The target is an R3H domain-containing protein from unclassified Candidatus Bipolaricaulota.

Target sequence: MDPKLLELGKGFLTELLRLAGEALTVEGYWEEDGLYLNLVGRPRRLPEEETQFRADLTRLVRLHLQRWVKRPPPVVVDLNGRWAARRRSLVELAREAAQRAMEEKHPIKLDPMPPDERRVIHLALAEFPGVRTYSVGQGPGRRVVIEPLG

Starting minibinder: MSKKISEKELKDLMEAGMSEDQFDVFIKLIESKDEEDQKALDFFLKLFKEAVEEYKKKKKKKK

Computed backbone of the complex, before any changes:
């Protein structure tokens, strides 16, 4: 947990948003698995697709941090805490579905969801005993299947 | 669909206030063949396109 990397990430994002004409402030802190940068306020010019612009901002921050470290830590950019809240909800959903899949001894298909959400499910269950996961379908219909082992 | 920036567009961005840190990231994006980097480049250019347009409007008004 390097405090310089945190300040460098916050500073870069703050100045980028200021030049873009945004009145957002940047909160930042280290989490167990990476740097968390939360945009606070009401966006004016950011694109409508939140998942994509969060990913784009994440990539920009990581490229900036490469100036000081060869392999930057994972970075999450959030807007008003919405992704963090959604992520927690998805982890809970995943664990409940995995338990059901094991108890009922058949696969559980989750509702279709975007790739970043499906990744949360896959990661949440990577170490969950007794199940495996995979995605099926295409585009907006793509979803995670949770399958009991054995 | 990657998009290269012209020398004029780059000069306009620098005059509109792009910092050295932002320029460094921008160069890394232009040099990358990674699809996700190209998406981030498109996003970056979109953010600054409006800033450049506003800078140009102020410049015209002064004339």

Every structure and binding outcome here is predicted by computation, and none has been measured.

The first mutant combines F44W and L47S in binder helix 3, where F44 rests on target L16 and L60, and L47 on target L16 and A20. It ranks far worse than the starting design, which remains the parent. The mutant cannot be placed reliably on the target. Crowding by tryptophan, lost hydrophobic contact at the serine, or both could be responsible.

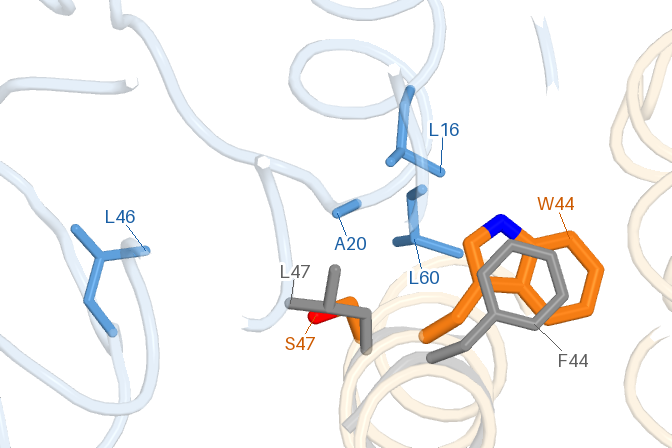
F44W and L47S, with old side chains in gray, new ones in orange, and target L16, A20, L46 and L60 in blue. The close-ups each come from a single predicted structure, whose polar contacts are dashed; the description keeps to bonds found in a majority of the models.

E54K reverses a helix 3 charge that pairs with target R45. Predicted binding is about the same, so the parent stays. The lysine finds no lasting partner, which suggests that this salt bridge contributes little.

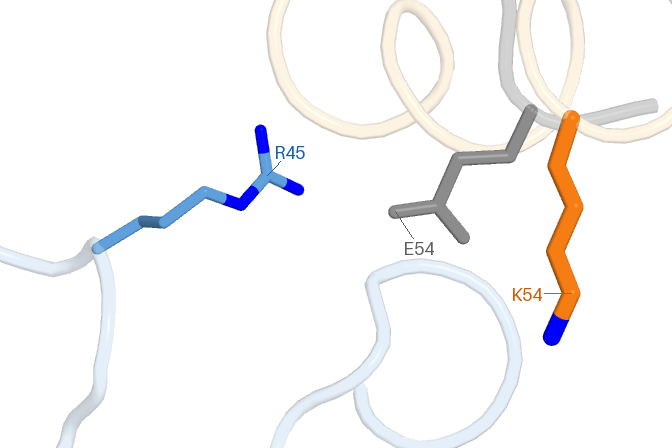
E54K beside target R45.

S19T adds a methyl group to a binder loop residue with no stable target contact. The mutation is predicted to strengthen binding and is carried forward. T19 also stays off the target, but binder Q22 gains a hydrogen bond to the backbone of target E15, while binder K28 loses its packing against target L63. The benefit may be indirect, through a shift in how helix 2 sits.

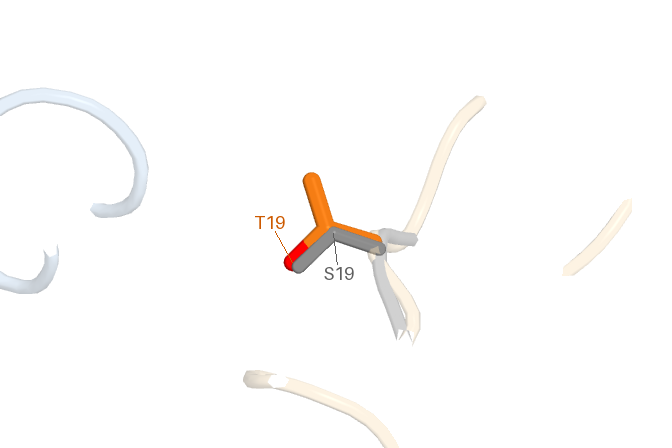
S19T, with no target residue near enough to draw.

F43Y puts a hydroxyl on a helix 3 ring that lies against target P47, F53, D56, L57 and L60. This mutant is a poorer predicted binder and is dropped. Tyrosine loses the contacts with P47 and L60, although binder D24 gains a salt bridge to target R67. The longer, more polar ring probably fits this largely hydrophobic site less well.

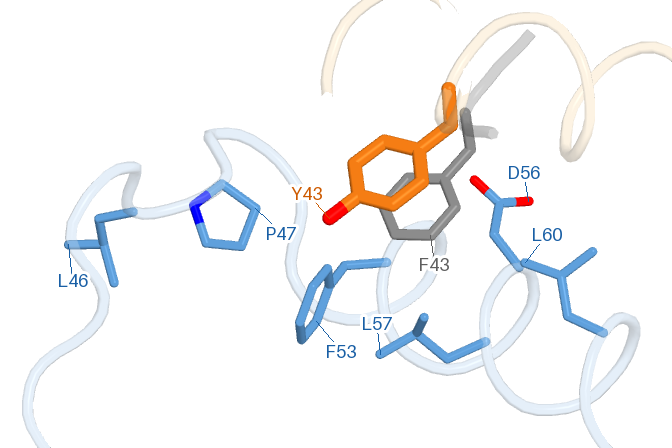
F43Y among target L46, P47, F53, D56, L57 and L60.

A51R lengthens a small helix 3 residue that touches target L19. It ranks about level with the parent and is not kept. Arginine retains the contact and hydrogen-bonds to the L19 backbone, and binder K28 again meets target L63, but these additions bring no evident advantage.

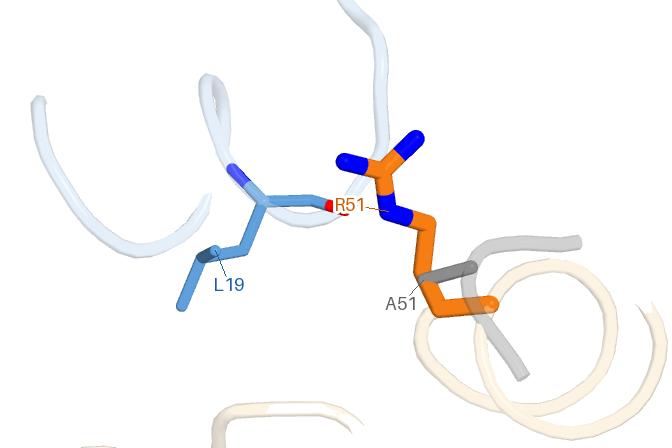
A51R next to target L19.

In helix 3, E36W replaces a glutamate lying along target R59. The mutant ranks worse, and the parent stands. Tryptophan leaves R59 and only grazes target Q52, perhaps because its broad ring cannot settle where the glutamate does.

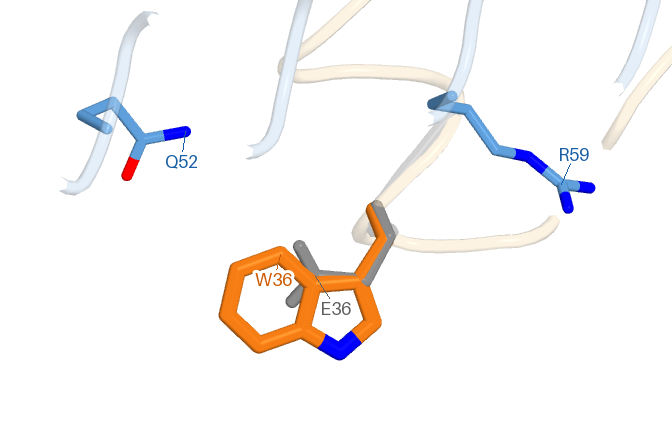
E36W with target Q52 and R59.

Q22M and E50F come together. In helix 2, Q22 hydrogen-bonds to the backbone of target E15 and touches L16; in helix 3, E50 lies against target R45 in a salt bridge. The double mutant is a better predicted binder and becomes the parent. M22 nestles among target F12, E15, L16 and L19, while F50 covers target A20, G21 and R45. Binder F43 also reaches target L46. Broader nonpolar contact plausibly outweighs the lost polar bonds, though neither mutation can be credited alone.

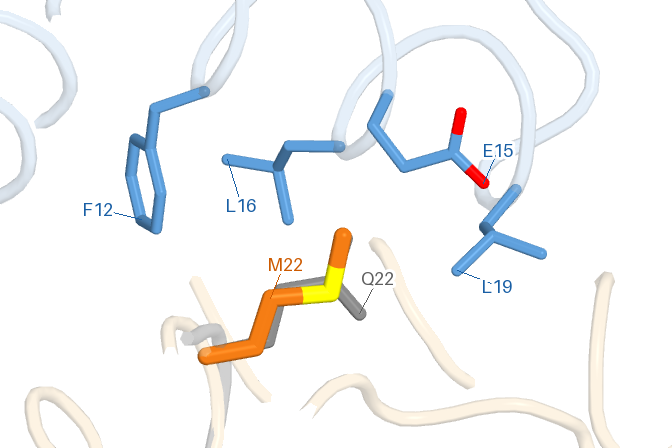
Q22M among target F12, E15, L16 and L19.

F50K swaps the new ring on target A20, G21 and R45 for a positive side chain. It is predicted to weaken binding, so F50 stays. The lysine gives up that packing and sits near target R44. Other contacts shift too, with binder F44 leaving target L60. Charge repulsion and lost nonpolar cover are both likely costs.

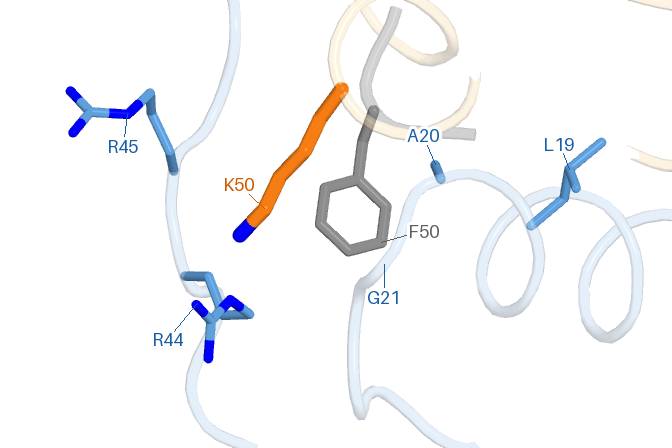
F50K near target A20, G21, R44 and R45.

F50I puts a branched aliphatic residue at the same site on target A20, G21 and R45. The ranking hardly moves, and the parent is retained. Isoleucine still touches A20 and R45, suggesting that hydrophobic bulk serves here with or without an aromatic ring.

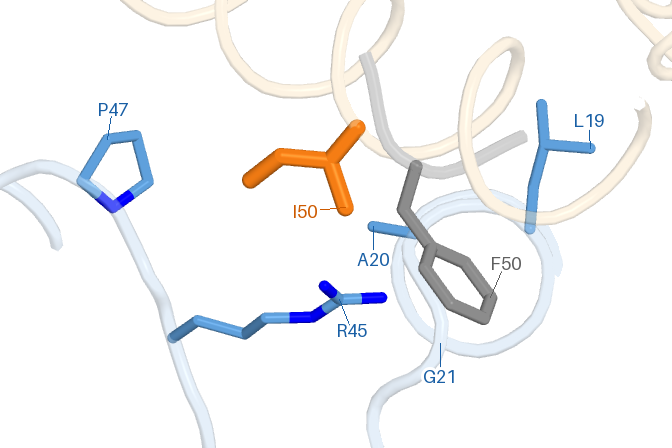
F50I near target A20, G21, R45 and P47.

M22G removes the helix 2 side chain that spans target F12, E15, L16 and L19. The result is a far poorer predicted binder, which is discarded. Only a faint contact with F12 remains. Glycine probably leaves the hydrophobic patch uncovered and may also loosen the helix.

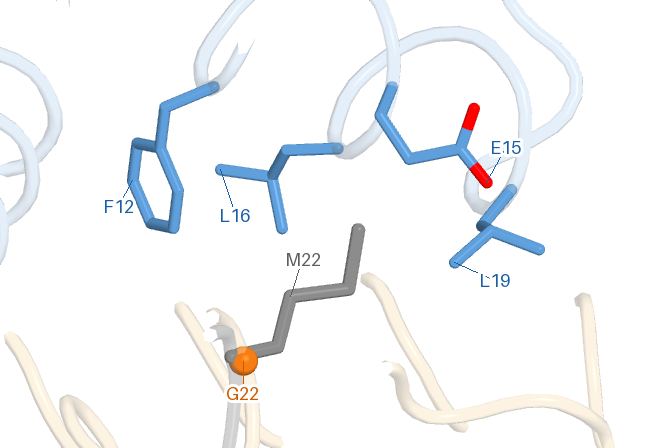
M22G facing target F12, E15, L16 and L19.

F43T installs a small polar residue in place of the helix 3 ring that contacts target L46, P47, F53, D56, L57 and L60. It ranks better and is adopted as the parent. Threonine touches only F53 and D56, but forms a hydrogen bond to D56. Nearby, binder A40 gains contact with target D56, and binder K46 settles against target P47 and hydrogen-bonds to its backbone. Unlike tyrosine, the smaller residue may let the helix seat more closely while offering a well-placed hydroxyl.

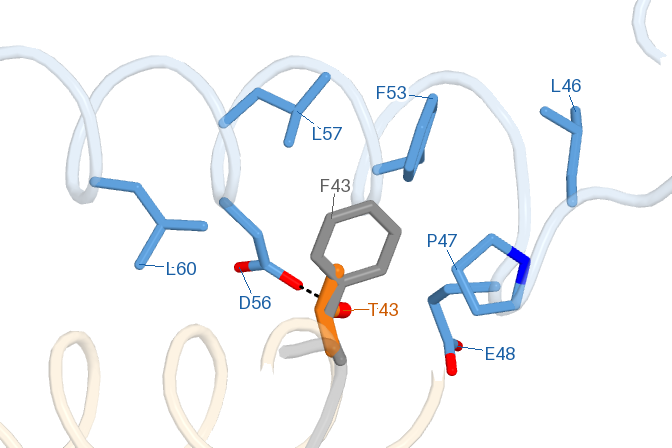
F43T with target L46, P47, F53, D56, L57 and L60.

K60A trims a lysine near the end of helix 3 that has no persistent target contact. Predicted binding is essentially unchanged, and the mutation is left out. Alanine makes no contact either, as expected for a position outside the interface.

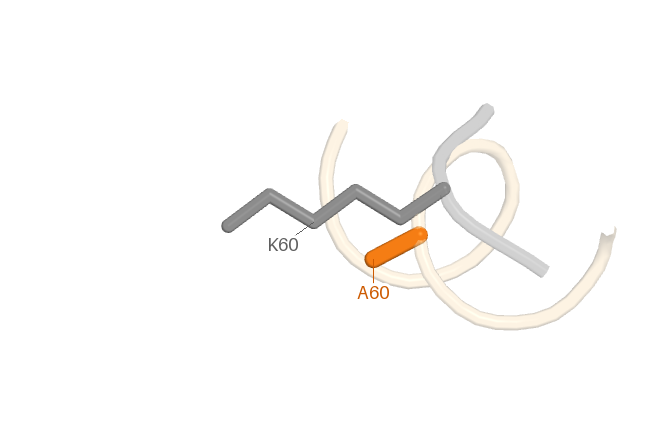
K60A, with no target residue close enough to show.

K3D, in a binder loop, is paired with K11R in helix 1; neither lysine engages the target. The mutant ranks alongside the parent and does not replace it. Both new residues also stay clear of the interface, which probably explains the lack of effect.

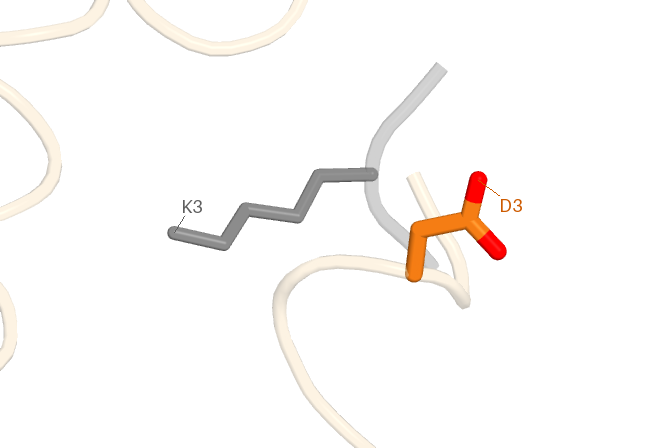
K3D, with no target residue within drawing range.

The next mutant carries L29E and E54P. In helix 2, L29 leans on target L60 and L63, while E54 in helix 3 now touches target G21 and pairs with R44 and R45. The combination is predicted to weaken binding greatly and is rejected. No dependable bound arrangement emerges. A charge against leucines and a proline within a helix are both plausible causes, and this mutant cannot separate them.

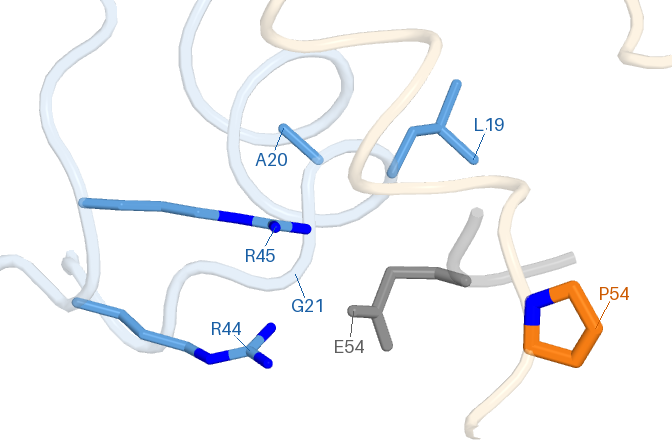
E54P, laid onto the parent's pose, with target L19, A20, G21, R44 and R45.

E36K reverses the charge of the helix 3 glutamate resting on target R59. It ranks far worse, so E36 is kept. Lysine holds no stable contact, binder D34 loses its salt bridge to R59, and binder K46 lets go of target P47. New contacts elsewhere, including binder D24 with target R67, do not compensate. Repulsion from R59 may be shifting the binder.

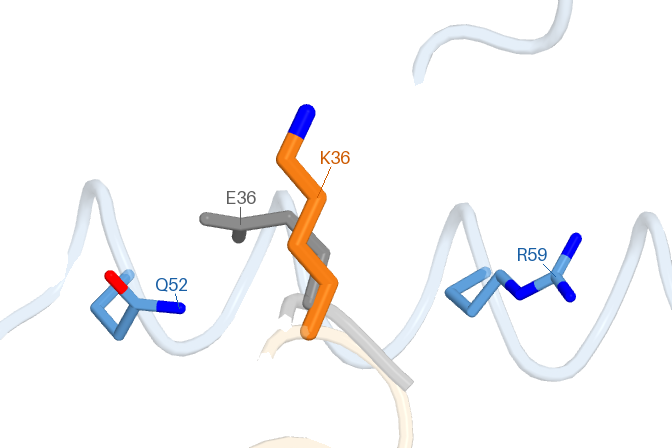
E36K with target Q52 and R59.

K46M removes the charge from a helix 3 lysine that pairs with target E48, touches target P47 and hydrogen-bonds to the P47 backbone. The mutant is a comparable predicted binder and is not taken forward. Methionine keeps only the P47 packing, and binder D34 and E36 lose their contacts with target R59. The lysine's polar bonds therefore appear dispensable.

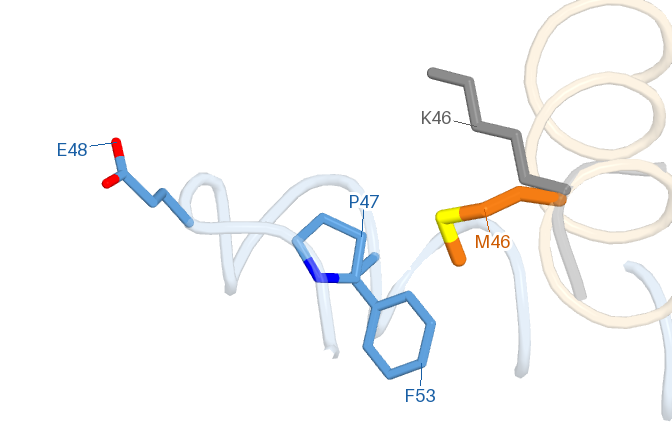
K46M beside target P47, E48 and F53.

E36I replaces the glutamate on target R59 with a branched, uncharged residue. No clear change in binding is predicted, and the parent holds. Isoleucine stays against R59, although the salt bridge from binder D34 disappears. Since tryptophan and lysine both lose contact with R59, packing there seems to matter more than a negative charge at position 36.

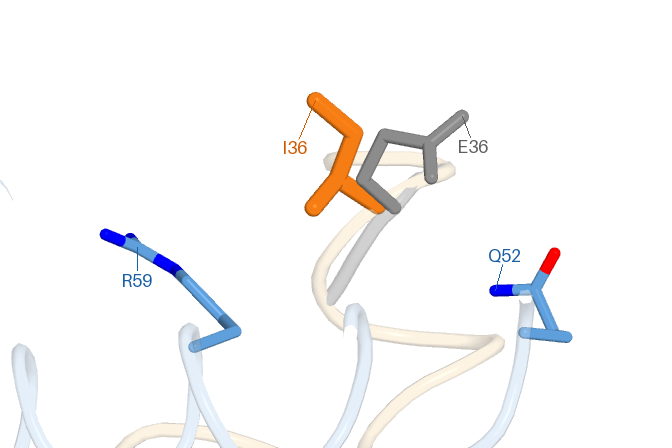
E36I with target Q52 and R59.

M22F brings an aromatic ring to the helix 2 position touching target F12, E15, L16 and L19. It ranks about the same, leaving M22 in place. Phenylalanine reaches the same residues, so this patch seems to accept either large hydrophobic side chain.

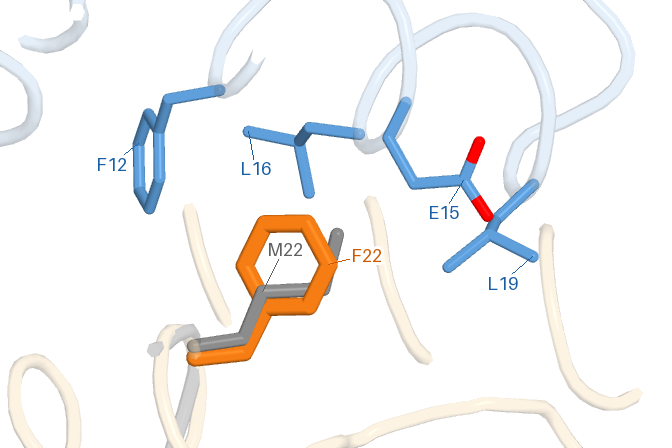
M22F among target F12, E15, L16 and L19.

The best design carries S19T, Q22M, F43T and E50F. It ranks far better than the starting design, and its interface is predicted with confidence.

Final sequence: MSKKISEKELKDLMEAGMTEDMFDVFIKLIESKDEEDQKALDTFLKLFKFAVEEYKKKKKKKK

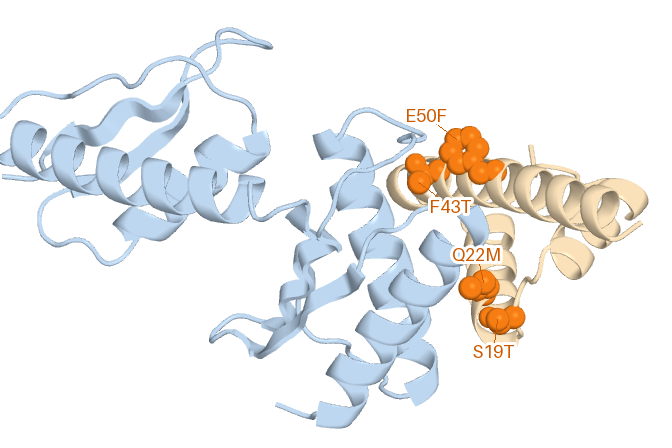
The final complex, with the target in pale blue, the binder in pale orange, and side chains that differ from the start as orange spheres.

The predictions favor a binder whose helices 2 and 3 cover the target's hydrophobic surface at F12, L16, L19, A20, L60 and L63. Binder position 22 suits a large nonpolar residue such as methionine or phenylalanine, and position 50 suits phenylalanine or isoleucine. Binder V25, L29, F44, L47 and F48 complete this face and look worth preserving, though none is mutated alone. Threonine is preferred over the aromatic rings at position 43, where it hydrogen-bonds to target D56, and over serine at loop position 19. Position 36 does best with a side chain that stays against target R59, either glutamate or isoleucine.

Around the edge, binder D21 pairs with target R67, and binder D34 and D37 with target R59, while the salt bridges from binder positions 46 and 54 can be given up at little predicted cost. The predictions argue against lysine at 36 or 50, near the target's arginines, and against tryptophan at 36, tyrosine at 43 and glycine at 22. They also strongly disfavor the pairs F44W with L47S and L29E with E54P, both of which alter the hydrophobic face.